Designing a minibinder against a Bacillus WXG100 protein

The target is a WXG100 family type VII secretion target from Bacillus.

Target sequence: MHIKITPEQMKDIANHFTRASQEAQAQIRDLDNQINFLGENWAGNTQRKFREEFDNSKISMQEYIRIIEGIASELNRIANKFETVDNTY

Starting binder sequence: ALERLYEQLVELIKENDDMSTELDRDLEILAENGIVDEERAEEVKEGMAIFFGVMLLVLIASAAEDDDDADEIVEEALKELARMRRRMERRRAA

Every structure and every effect on binding described here comes from a prediction model, and none has been measured.

The first design makes the swap Leu30Phe in helix 1 of the binder, where the leucine nestles among target residues Ile13, Phe17 and Leu75. By the model, this design is far less likely to bind, and the starting sequence is kept. No reliable bound arrangement emerges, so there are no new contacts to inspect. The likely reason is that a broad, rigid ring cannot fit the hydrophobic space that holds a leucine.

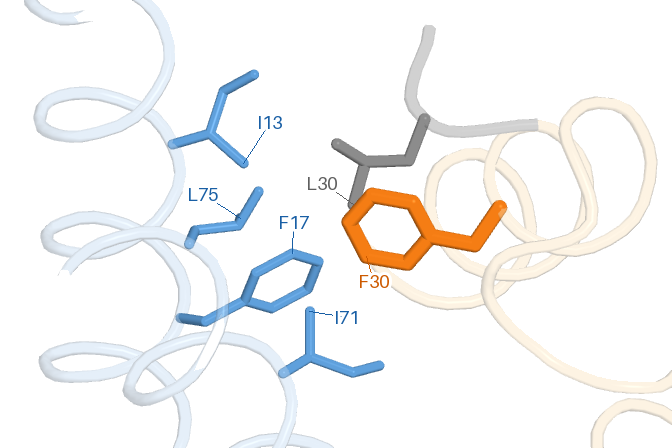
The Leu30Phe site with target Ile13, Phe17, Ile71 and Leu75, showing the old side chain in gray, the new one in orange and target residues in blue. These views use one predicted model apiece and draw its polar contacts as dashes; the text goes by what most predictions agree on, which may be fewer bonds.

Gln8Glu adds a negative charge to helix 1, at a glutamine that only grazes the target's Gln34. The design ranks about level with the start and is not kept. Glutamate is just as loosely engaged, which suggests that this position lies too near the edge for the charge to matter.

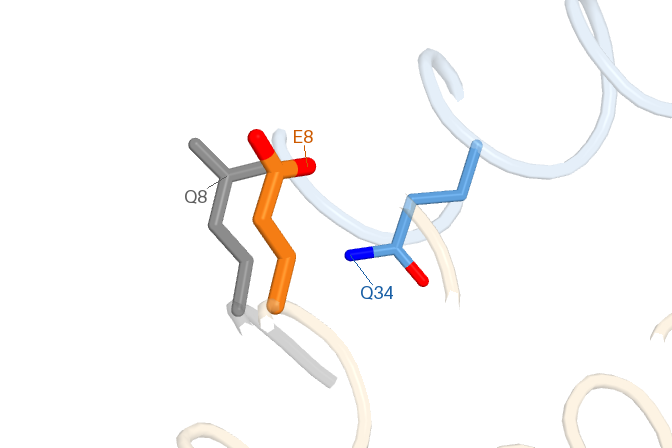
Gln8Glu beside target Gln34.

Asp26Trp/Val54Thr alters two helices. In helix 1, Asp26 lies against target Ile13, His16 and Phe17 and hydrogen bonds to the histidine; in helix 2, Val54 touches target Phe54. The pair is computed to be unfavorable and is dropped. Tryptophan keeps the same neighbors but not the hydrogen bond, and binder Glu22 and Leu23 also lose hold of His16. Threonine touches target Phe54 and Met61, bringing a hydroxyl into nonpolar surroundings. Either the disruption around His16 or this added polarity could explain the decline.

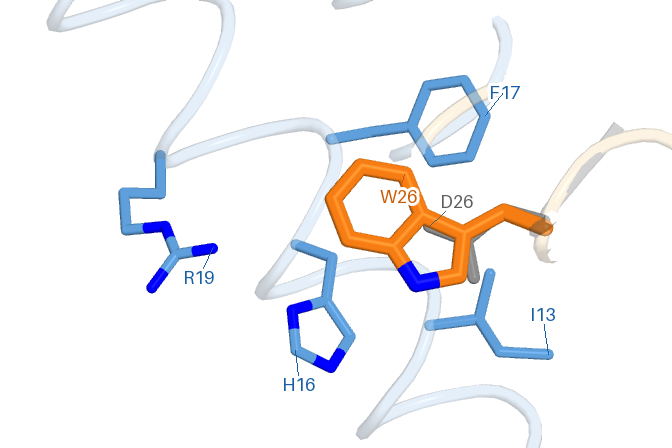
Asp26Trp with target Ile13, His16, Phe17 and Arg19.

Next comes Phe51Asp/Glu75Arg. Phe51, in helix 2, spreads across target Ala24, Gln27, Ile28, Met61 and Tyr64, while Glu75, in helix 3, forms a hydrogen bond to target Thr46 and a salt bridge to Lys49. The design comes out behind the start in the prediction and is discarded. Aspartate merely brushes Gln27 and Met61, and arginine finds no lasting partner. Both swaps plausibly cost something, since one puts a charge on a largely hydrophobic patch and the other replaces a lysine's acidic partner with a base.

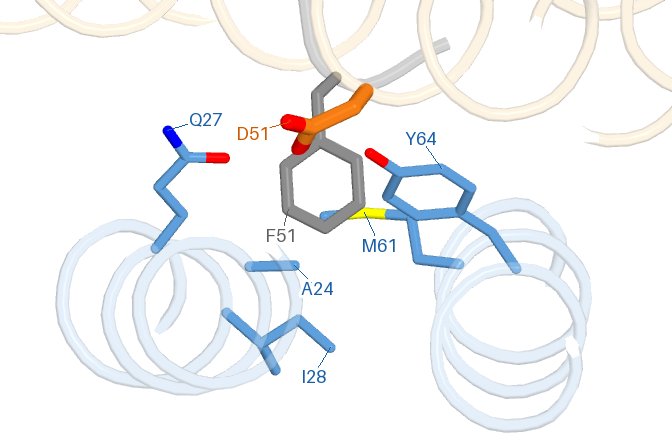
Phe51Asp with target Ala24, Gln27, Ile28, Met61 and Tyr64.

Leu12Gln/Phe51Leu replaces the same phenylalanine, along with a helix 1 leucine that has only glancing contact with target Gln27, Asp30 and Gln34. This design outperforms the start in silico and becomes the best design so far. Gln12 hydrogen bonds to target Gln34, an amide suiting these polar neighbors, while Leu51 makes a smaller hydrophobic contact with target Ala24 and Met61. The gain cannot be assigned to either swap alone, but position 51 evidently does not require a ring. The binder's Glu15 also comes close to the like-charged target Glu23, a possible drawback that does not cancel the benefit.

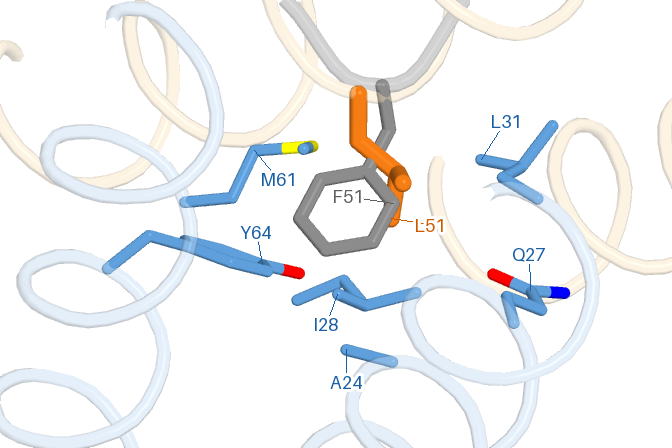
Phe51Leu with target Ala24, Gln27, Ile28, Leu31, Met61 and Tyr64.

On this new background, Leu5Met changes a residue near the start of helix 1 that rests against target Gln34, Phe37 and Leu38. The computed effect is neutral, so leucine stays. Methionine reaches the same partners, and a flexible hydrophobic chain apparently serves as well here as a branched one.

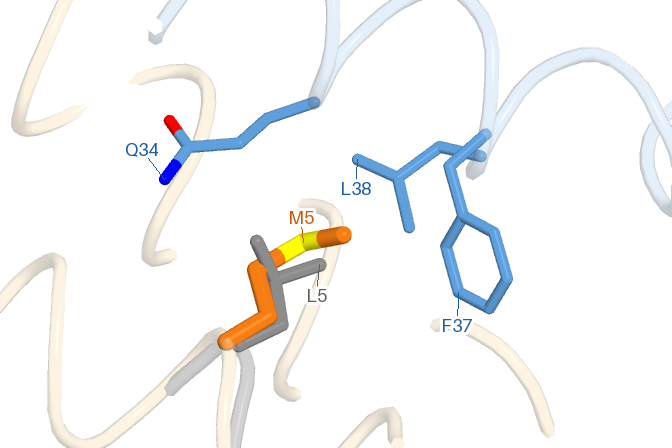
Leu5Met with target Gln34, Phe37 and Leu38.

Glu65Met replaces a helix 2 glutamate that hardly reaches the target's Asn41. The design is more likely to bind, by the model, and takes over as the best design so far. Methionine settles against target Leu38 and Trp42, and the binder's Asp71 gains hydrogen bonds to target Trp42 and Thr46. Because this swap is made alone, it earns the credit. A long nonpolar side chain probably covers hydrophobic surface that the carboxylate could not use, outweighing the loss of a distant salt bridge between binder Arg92 and target Glu63.

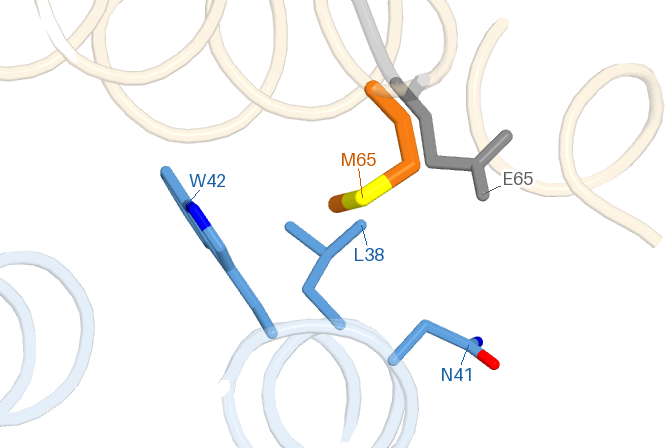
Glu65Met with target Leu38, Asn41 and Trp42.

In Ala1Ile/Asp71His/Leu78Phe, the binder's N-terminal alanine starts out touching target Phe37. The other two positions are in helix 3, where Asp71 makes the hydrogen bonds just described and Leu78 lies against target Lys49, Phe50 and Glu53. The combination ranks worse than the best design so far and is set aside. Ile1 and Phe78 gain no partners for their extra bulk, while His71 loses both hydrogen bonds and only skims Trp42. That loss is the most visible explanation, although the three swaps are not separated.

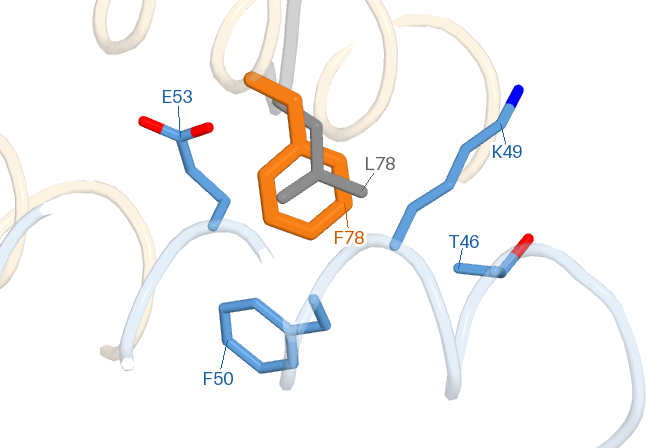
Leu78Phe with target Thr46, Lys49, Phe50 and Glu53.

Leu5Phe/Leu30Val/Ile35Met reshapes three hydrophobic residues. Leu5 meets target Gln34, Phe37 and Leu38; Leu30 meets target Ile13, Phe17 and Leu75; and Ile35, in the loop after helix 1, meets target Ile3 and Leu75. The design underperforms in silico, and none of the swaps is retained. Phe5 keeps the leucine's partners and Met35 extends to target Ile5, Met10 and Ile78, but Val30 no longer reaches Phe17. Underfilling position 30 may cost more than the methionine adds, and weakened contacts elsewhere along helix 1 may contribute.

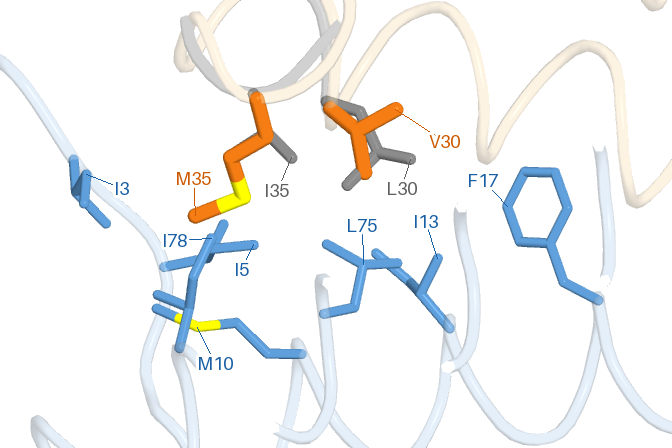
Ile35Met and Leu30Val with target Ile3, Ile5, Met10, Ile13, Phe17, Leu75 and Ile78.

Ile50Leu moves the branch point of a helix 2 side chain that faces target Ser57 and Ser60. The prediction is essentially unchanged, and isoleucine remains. Leucine keeps both serines and also reaches target Met61, so an additional contact does not necessarily make a better design.

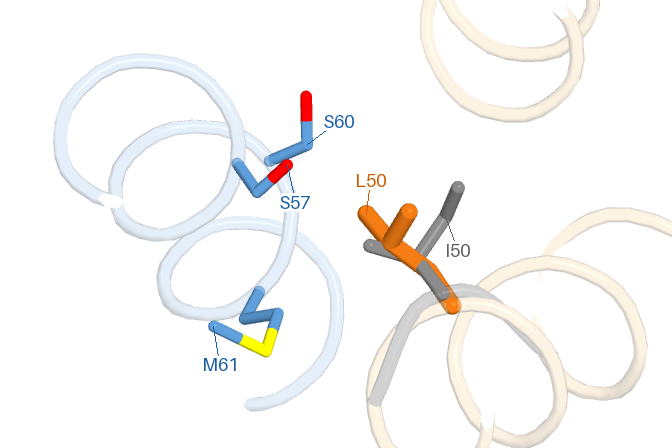
Ile50Leu with target Ser57, Ser60 and Met61.

Gln12Tyr exchanges the helix 1 glutamine that hydrogen bonds to target Gln34 for an aromatic residue. The design comes out far behind in the prediction, and glutamine is retained. Tyrosine makes no stable contact, and the binder's Ala1 and Leu5 both lose target Phe37, with Leu5 also leaving Gln34. The missing hydrogen bond is probably not the whole reason, since the starting leucine lacked it too. More likely, the ring cannot be accommodated and displaces this end of the helix.

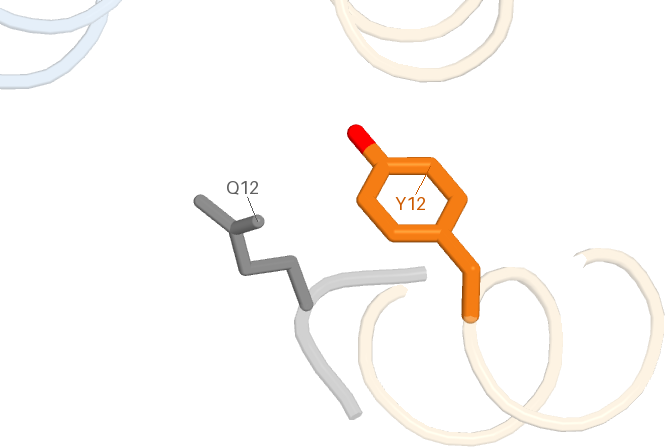
Gln12Tyr, with the old binder laid onto the new pose and no target residue close enough to be drawn.

Leu5Ile returns to the helix 1 leucine beside target Gln34, Phe37 and Leu38. By the model, the design is about as likely to bind as the best design so far, and it is not adopted. Isoleucine gives up Leu38, while the binder's Gln8 gains a hydrogen bond to Gln34. Together with the methionine result, this suggests that position 5 accepts medium-sized hydrophobic side chains of several shapes.

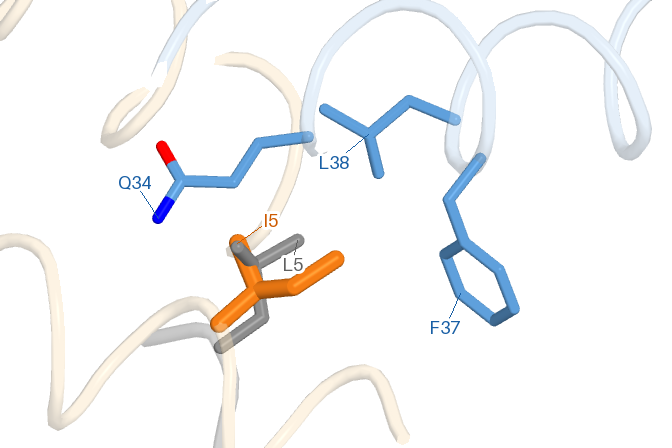
Leu5Ile with target Gln34, Phe37 and Leu38.

The following design is Leu23Met/Asn33Arg/Val54Phe. In helix 1, Leu23 touches target His16, Phe17 and Ala20, and Asn33 lies against target Ile3 and Ile5 while hydrogen bonding to the backbone of Lys4 and Ile5. In helix 2, Val54 contacts target Leu31, Phe54 and Met61. The set is computed to be unfavorable and is left behind. Met23 trades His16 for target Ile68, and Arg33 replaces both backbone bonds with one to Ile3. Phe54 of the binder leaves Met61 and spreads toward target Phe50, Glu53 and Ser57. The longer or bulkier side chains seem to disturb well-matched sites, though no single culprit can be identified.

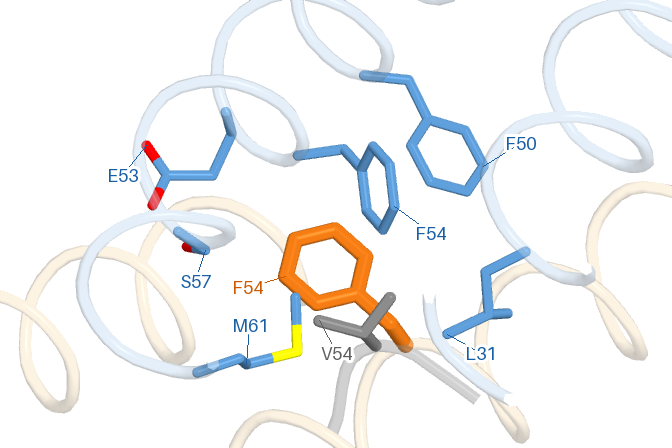
Val54Phe with target Leu31, Phe50, Glu53, Phe54, Ser57 and Met61.

Ala1Ser/Met48Ala/Leu81His changes the N-terminal alanine against target Phe37, a helix 2 methionine against target Tyr64, and a helix 3 leucine against target Glu53. The design ranks better and becomes the best design so far, with all three swaps carried forward. Ser1 only brushes Phe37, and Ala48 still touches Tyr64 despite its size. His81 keeps Glu53 and adds a hydrogen bond to target Ser57, while binder Asn16 gains one to target Gln27. Histidine plausibly suits its polar surroundings better than leucine, but its share of the gain is not isolated.

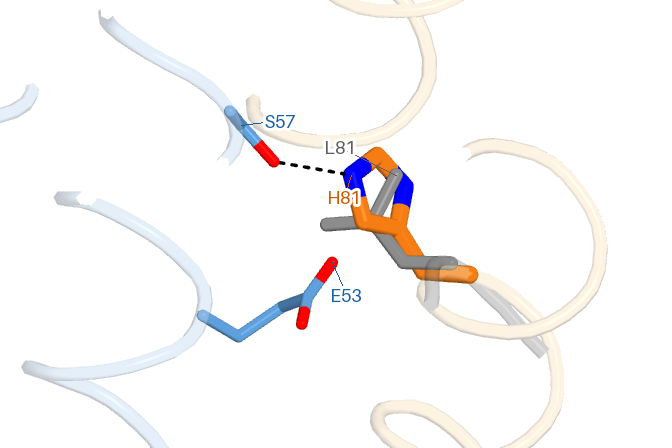
Leu81His with target Glu53 and Ser57.

Glu28Asp/Val44Ala/Met55Ser shortens three side chains. Glu28, in helix 1, has no consistent target partner. In helix 2, Val44 contacts target Tyr64 and Ile68, and Met55 contacts target Gln27 and Leu31. The design is less likely to bind, by the model, and is not pursued. Asp28 remains unengaged, Ala44 touches only target Ile67, and Ser55 scarcely reaches Leu31. The bond from binder Gln12 to target Gln34 also disappears. Lost hydrophobic packing along helix 2 is the likeliest cause.

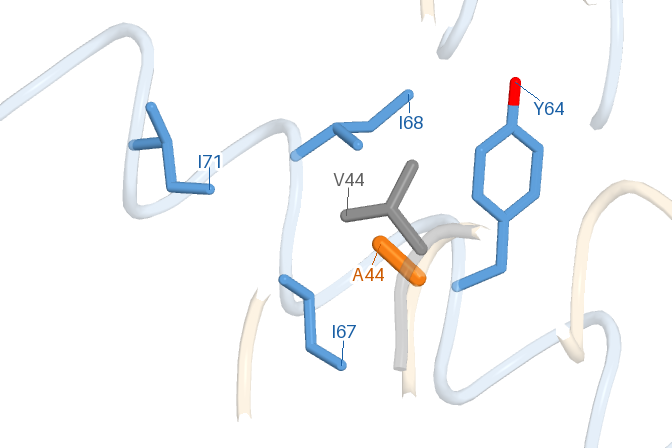
Val44Ala with target Tyr64, Ile67, Ile68 and Ile71.

Leu23Phe/Leu30Val/Val44Leu redistributes bulk around the target's Phe17. Both helix 1 leucines touch that ring, Leu23 together with target His16 and Ala20, and Leu30 with target Ile13 and Leu75; Val44 in helix 2 meets target Tyr64 and Ile68. The design underperforms in silico and is not kept. Phe23 leaves His16 and Ala20 for Tyr64 and Ile68, Val30 loses Ile13, and Leu44 trades Ile68 for target Ile67. Hydrogen bonds from binder Glu22 to target His16 and from binder Asn33 to the target's Ile5 backbone also break. This suggests that shape matters here even when every side chain stays hydrophobic.

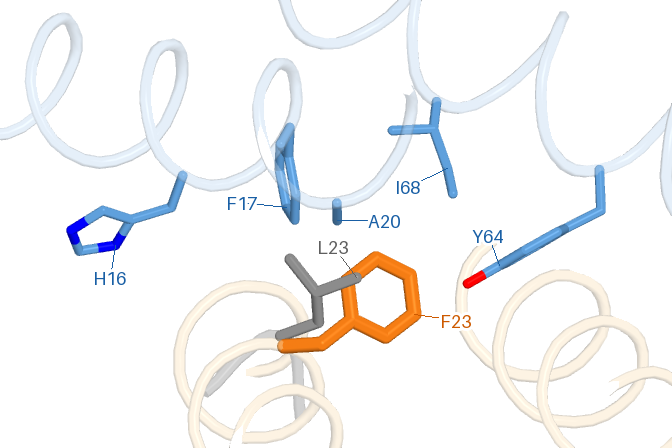
Leu23Phe with target His16, Phe17, Ala20, Tyr64 and Ile68.

The best design overall carries Ala1Ser/Leu12Gln/Met48Ala/Phe51Leu/Glu65Met/Leu81His. It ranks far better than the start in the prediction, and its interface is modelled with confidence.

Final binder sequence: SLERLYEQLVEQIKENDDMSTELDRDLEILAENGIVDEERAEEVKEGAAILFGVMLLVLIASAAMDDDDADEIVEEALKEHARMRRRMERRRAA

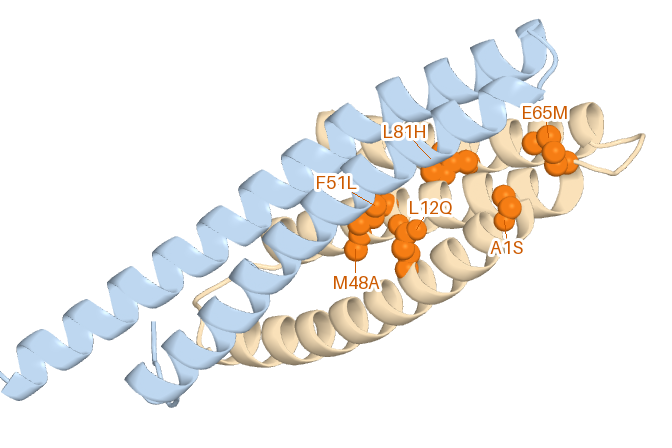
The final complex, with the target in pale blue, the binder in pale orange and side chains that differ from the start as orange spheres.

Against this target, the predictions favor a long hydrophobic contact built from moderately sized side chains. Binder Leu23 and Leu30 cover the region around target Phe17, and Val44, Leu51, Val54, Met55 and Val58 line the surface formed by target Leu31, Phe54, Met61, Tyr64 and Ile68. Methionine at binder position 65, against target Leu38 and Trp42, is the one gain traced to a single swap. Position 5 accepts leucine, methionine or isoleucine, position 50 accepts either of the two branched isomers tried, and alanine can serve at position 48.

Around this core, the favored designs match polar target groups with polar binder residues: Gln12 with target Gln34, Glu22 and Asp26 with target His16, Asn33 with the target's N-terminal backbone, Asp71 and Glu75 with target Thr46 and Lys49, and His81 with target Ser57. The predictions argue most strongly against phenylalanine at binder position 30 and tyrosine at position 12. With less certainty, because the swaps came in groups, they also disfavor shrinking positions 30, 44 and 55, placing a charge at 51, enlarging 23 or 54, and giving up the hydrogen bonds and salt bridge made by positions 26, 33, 71 and 75.